# Reshaping a nanobody against a CobW C-terminal domain protein

The target is a bacterial CobW C-terminal domain-containing protein: MGNLGAMGDGELRGAGGMGAEMGLFKERKWEHDLAERSRARFLVRGLLGCTCPEEIFDHYQVRQQVIGSLPAVELMMGDRLLVWIIDGDKIAEPEQTLGRLLHAGRTERDGRGLNRFRLVVVGDFLSWEKQWAHLAEEMDPKVHLHVLPDMEDQCHVKQK

The starting binder is a nanobody: QVQLQESGGGLVQAGGSLRLSCTVSGRTGEYDAVGWFRQAAGKGREFVAAMYWVVGWTYHTDSVKGRFTISKDSAKNTMYLQMNSLKPEDTAVYYCAHGKNGRYFRNEDYVDNWGQGTQVTVSS

The site combines a helical surface of the target, including D33, R39, F42, G46 and L47, with a loop running from P149 to V157. Numbering is sequential along each chain, without an antibody scheme. Structures and effects on binding all come from a prediction model, and none is measured.

Changes are always in the binder. Each design is compared with the reference, the best design so far.

## 1. Y31R, M51G, G56A, Y59G

In CDR1, Y31 rests on target F42, R45 and G46. In CDR2, M51 touches target Q154, G56 hydrogen-bonds to its backbone, and Y59 covers P149 and M151. The combination is expected to hurt badly. No reliable pose emerges, perhaps because both parts of the site lose packing while R31 brings positive charge toward target R45.

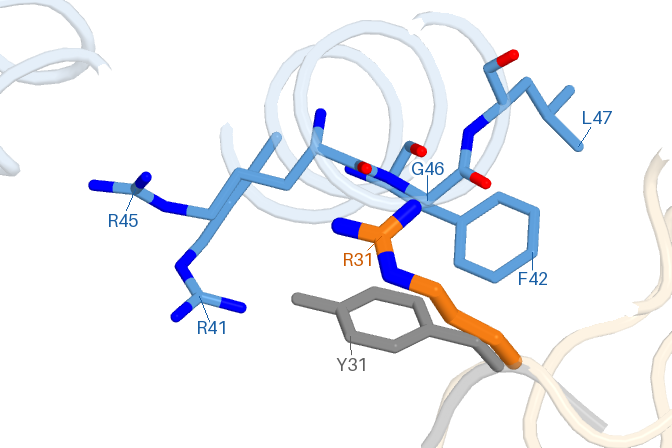
Y31R on the earlier pose near target F42, R45 and G46, with the old side chain gray, the new one orange and the target blue. Here and below, any dashes link polar atoms that lie close in one sampled model; only those that persist from model to model count as bonds in the text.

## 2. Y52G, R103V

Y52 sits against target F42, L47 and M151, and R103 in CDR3 leans on L47. This pair is predicted to be very harmful. The binder cannot be placed confidently, plausibly because glycine leaves that hydrophobic patch uncovered.

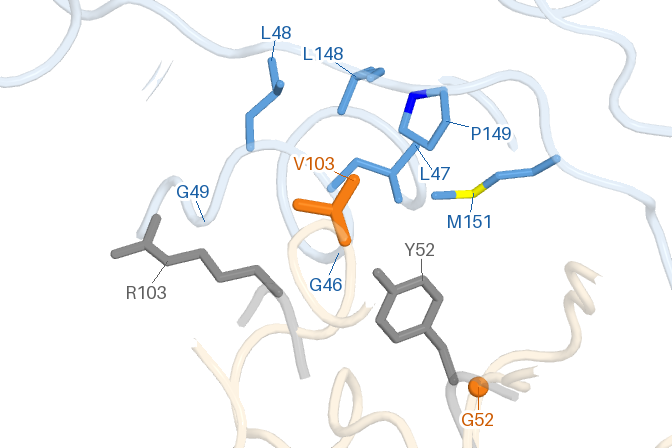
R103V and Y52G near target L47, P149 and M151.

## 3. Y31F, N101V

Y31 contacts target F42, R45 and G46, while N101 in CDR3 has no stable partner. The changes are expected to help, and both enter the reference. F31 keeps the same neighbours, suggesting the hydroxyl is dispensable. V101 stays off the target, but R103 gains a hydrogen bond to the backbone of target L47.

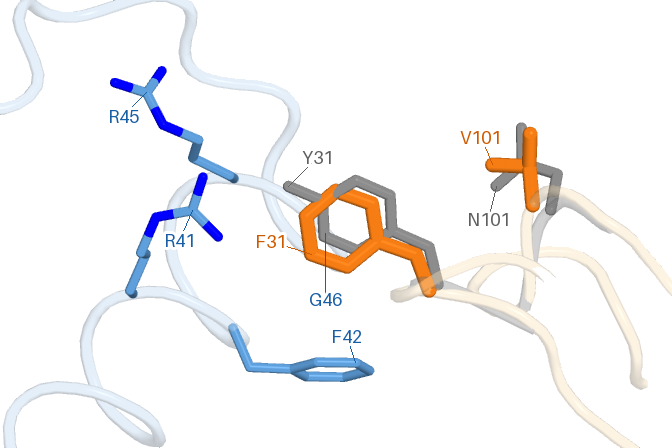
Y31F and N101V, with target F42, R45 and G46.

## 4. G56Y, W57Q

G56 pairs with the backbone of target Q154. W57 hydrogen-bonds to target D33 and packs against R39, F42, L47 and M151. Replacing both is expected to hurt severely, leaving no trustworthy pose. Glutamine probably cannot fill the indole's space, and tyrosine may crowd the backbone pairing.

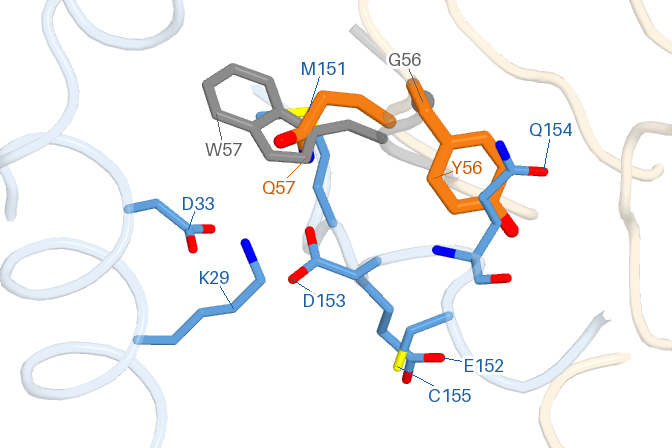
W57Q and G56Y on the earlier pose, near target D33, M151 and Q154.

## 5. F31L, W57F

F31 lies on the target helix at F42, R45 and G46, and W57 reaches from D33 to M151. Though conservative, the changes are predicted to be very harmful. The pose becomes uncertain. Phenylalanine is smaller than tryptophan and cannot donate a hydrogen bond to D33, a likely cause, although L31 may contribute.

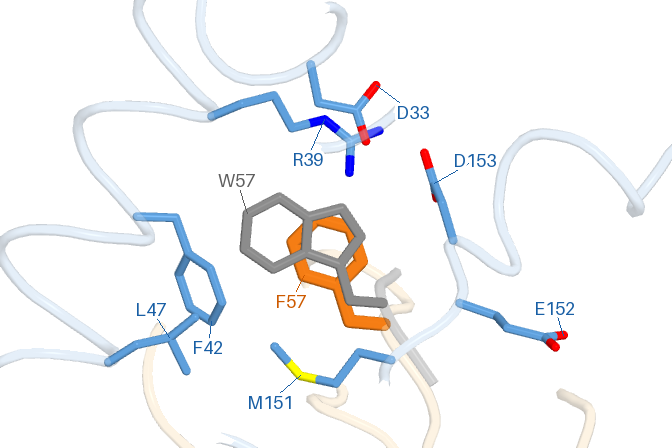
W57F among target D33, R39, F42 and M151.

## 6. Y52D, R106Y

Y52 covers target F42, L47 and M151, whereas R106 in CDR3 only grazes L126 and P149. The design is expected to hurt binding greatly and has no convincing pose. The cost of burying aspartate among hydrophobic residues is the likelier explanation.

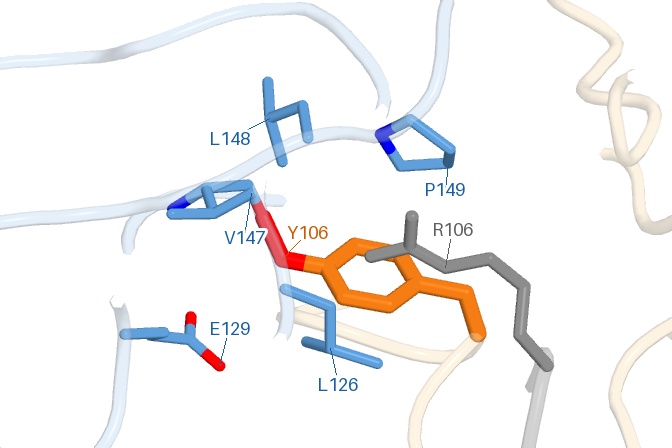
R106Y near target L126, E129 and P149.

## 7. T28V, V54S

Neither T28 in CDR1 nor V54 in CDR2 touches the target consistently. The pair is predicted to be helpful and is carried forward. V28 makes no lasting contact and S54 just brushes target F42, but the V55 backbone now hydrogen-bonds to target R39. R103 shifts its backbone partner from target L47 to G46. Serine may let CDR2 settle closer, though its effect is not isolated.

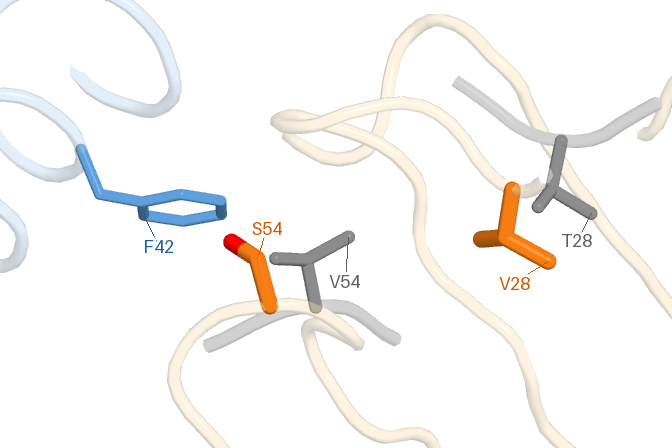
V54S and T28V, with target F42.

## 8. F31W, S54L

F31 packs against target F42, R45 and G46, and S54 skims F42. Enlarging both is expected to hurt. W31 keeps those neighbours, but L54 finds no partner, V55 leaves target R39, and W57 loses its bond to D33 while meeting D153. The extra bulk seems to displace CDR2.

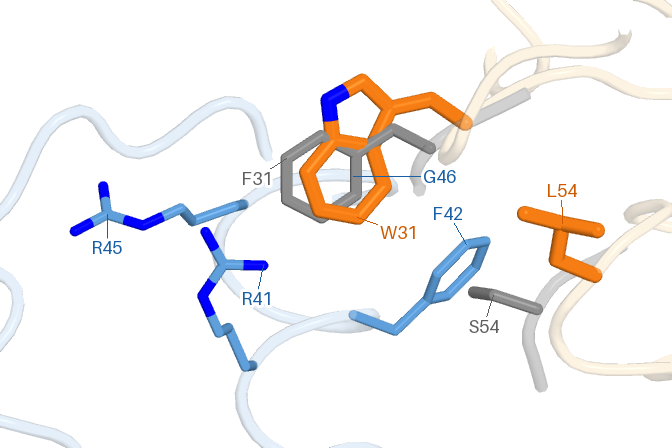
F31W and S54L, with target F42, R45 and G46.

## 9. F31L, Y52T, R103T, R106L

F31 and Y52 share target F42, with Y52 also reaching L47 and M151. R103 holds target G46 and L47, and R106 touches P149. Together the changes are predicted to be harmless, with no gain, so the reference stays.

L31 keeps its helix contacts, which points to W57F as the problem in design 5. T52 retains only F42, T103 grazes the region around P149, and L106 disengages. New packing, including V101 on target F42 and W57 on L34, may compensate.

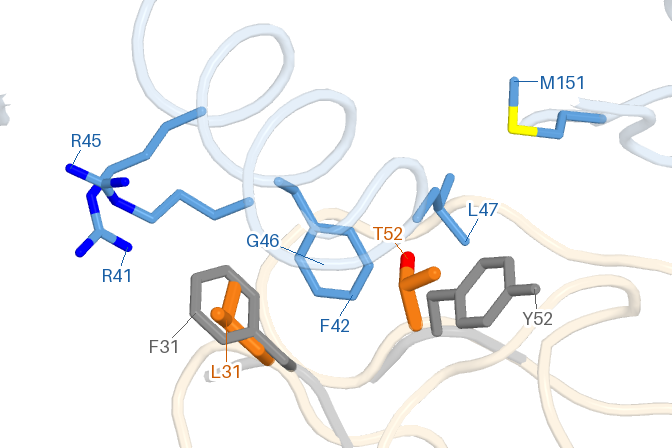
F31L and Y52T near target F42, R45, L47 and M151.

## 10. E30W, Y52M, V55R, R106V

E30 forms a salt bridge with target R41, Y52 covers the hydrophobic patch, V55 holds R39 and F42, and R106 meets P149. This set is expected to hurt heavily, and no dependable pose remains. Losing the salt bridge while placing arginine beside target R39 is plausibly a poor match for this positive surface.

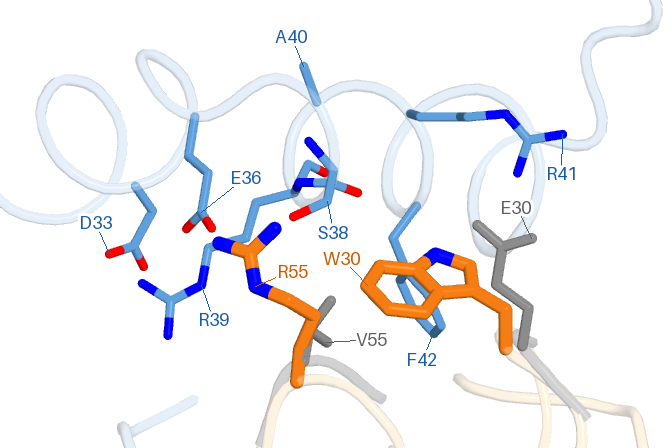
V55R and E30W on the earlier pose, near target R39, R41 and F42.

## 11. S54V, Y59E

S54 lightly touches target F42, and Y59 spans P149 and M151. The changes are predicted to be harmful. E59 reaches only P149, V54 has no steady contact, and the hydrogen bonds from V55 to target R39 and from R103 to G46 disappear. As in design 8, a larger hydrophobic residue at 54 accompanies loss of the R39 bond, though the missing tyrosine ring may also matter.

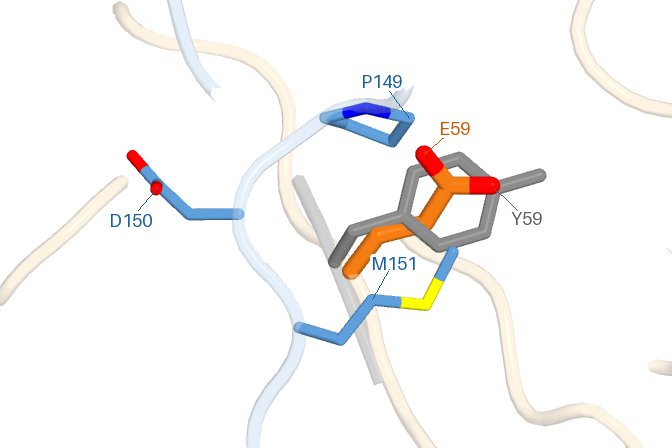
Y59E beside target P149, D150 and M151.

## 12. F31Y, M51Y, V55R, G56D

F31 and V55 contact the target helix around F42, while M51 and G56 engage Q154. A large loss of binding is expected, and the pose is unresolved. Tyrosine at 31 was accommodated in the starting binder, so suspicion falls on CDR2, where arginine again approaches target R39 and G56 gains a side chain.

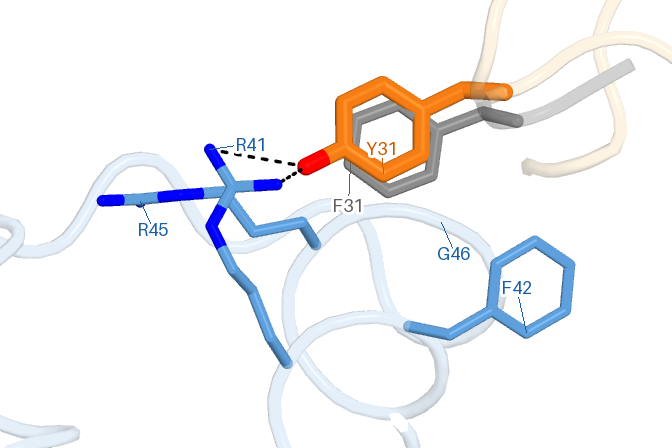
F31Y near target F42, R45 and G46.

## 13. W57E, T58S

W57 lies among target W30, D33, R39, F42, L47 and M151. T58 hydrogen-bonds to the E152 backbone and touches Q154. The pair is predicted to be very harmful. E57 forms a salt bridge with target R39 but sits near the like charges of D33 and D153. S58 keeps only the backbone pairing, and V55 loses R39. The salt bridge apparently cannot offset the repulsion and lost packing.

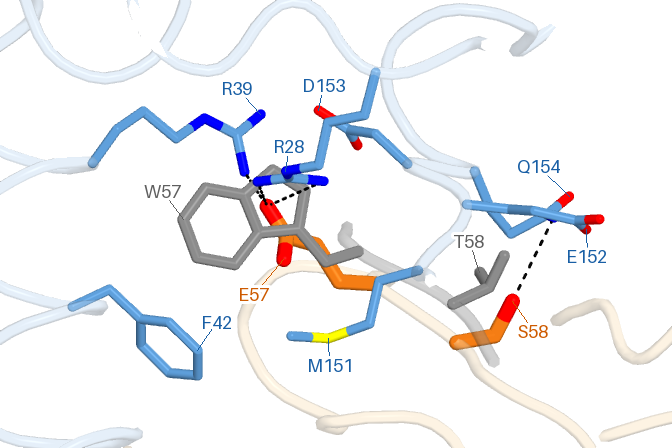
W57E and T58S near target R39, F42, E152 and D153.

## 14. Y52L, R103P

Y52 contacts target F42, L47 and M151, and R103 holds G46 and L47. These changes are expected to make little difference and are not kept. L52 reaches the same patch, and P103 packs on target L47 and L148, although W57 loses F42 and Y59 loses M151. An aromatic ring at 52 thus appears optional.

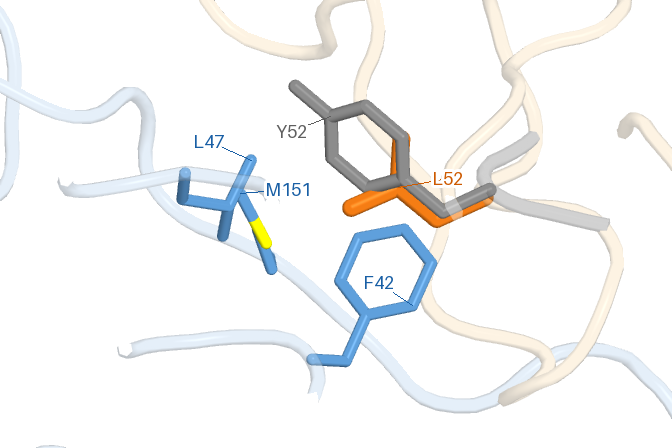
Y52L against target F42, L47 and M151.

## 15. Y52I, R106L

Y52 fills that same patch, and R106 rests on target P149. This design is expected to hurt. The pose shifts: I52 keeps only F42, L106 loses contact, and R103 abandons target G46 and L47 for a salt bridge with E129. Reduced coverage may contribute, but T52 and L106 lose the same contacts harmlessly in design 9, so it is not a full explanation.

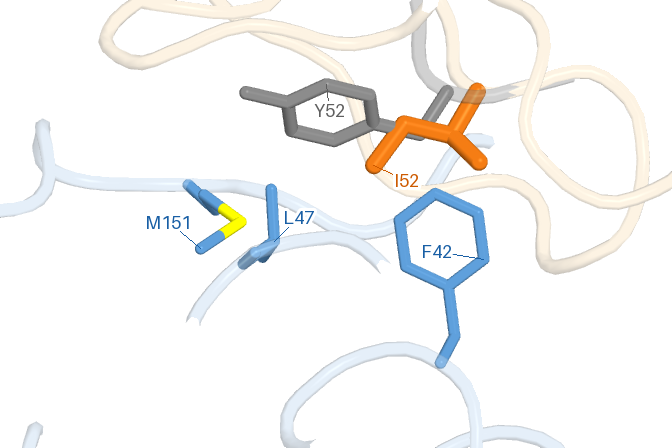
Y52I with target F42, L47 and M151.

## 16. G102T, Y104N, E108P, Y110D

None of these CDR3 residues has a steady target contact. Changing them is predicted to be helpful, and all are kept. T102 now packs on target G46, and V101 settles onto F42, G46 and L47 as R103 lets go. N104, P108 and D110 remain off the target. The loop probably rearranges to cover the helix better, but no single change can be credited.

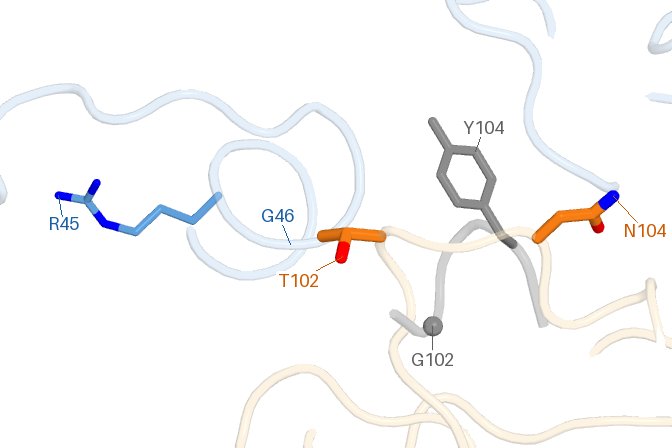
G102T and Y104N near target R45 and G46, with the old binder laid onto the new pose.

## The final design

Design 16 is the best overall, with a confidently modelled interface and far better predicted binding than the start. It carries T28V, Y31F, V54S, N101V, G102T, Y104N, E108P and Y110D.

Its sequence is: QVQLQESGGGLVQAGGSLRLSCTVSGRVGEFDAVGWFRQAAGKGREFVAAMYWSVGWTYHTDSVKGRFTISKDSAKNTMYLQMNSLKPEDTAVYYCAHGKVTRNFRNPDDVDNWGQGTQVTVSS

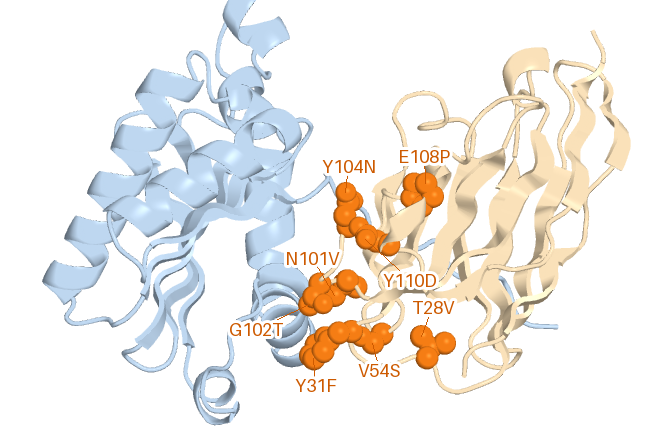
The final complex, with the target pale blue, the binder pale orange and side chains that differ from the start as orange spheres.

## What this target wants

The predictions favor a CDR2 that bridges helix and loop. Binder W57 appears central, combining broad packing with a hydrogen bond to target D33, and every design replacing it fares far worse. G56 and T58 pair with the backbone of target Q154 and E152, while Y59 covers P149 and M151. Framework T69, S71, K72 and Y80 extend the contact along target Q154, C155 and V157.

Around target F42, G46 and L47, the predictions favor nonpolar cover from binder F31, Y52, V55 and V101, with T102 alongside. Leucine is tolerated at 31 and 52 in the combinations tried. The best designs also keep a small serine at 54 and the salt bridge from E30 to target R41.

Though inferred from combined changes, the things to avoid are glycine or aspartate at 52, larger hydrophobic residues at 54, arginine at 31 or 55, any side chain at 56, and acidic residues at 57 or 59.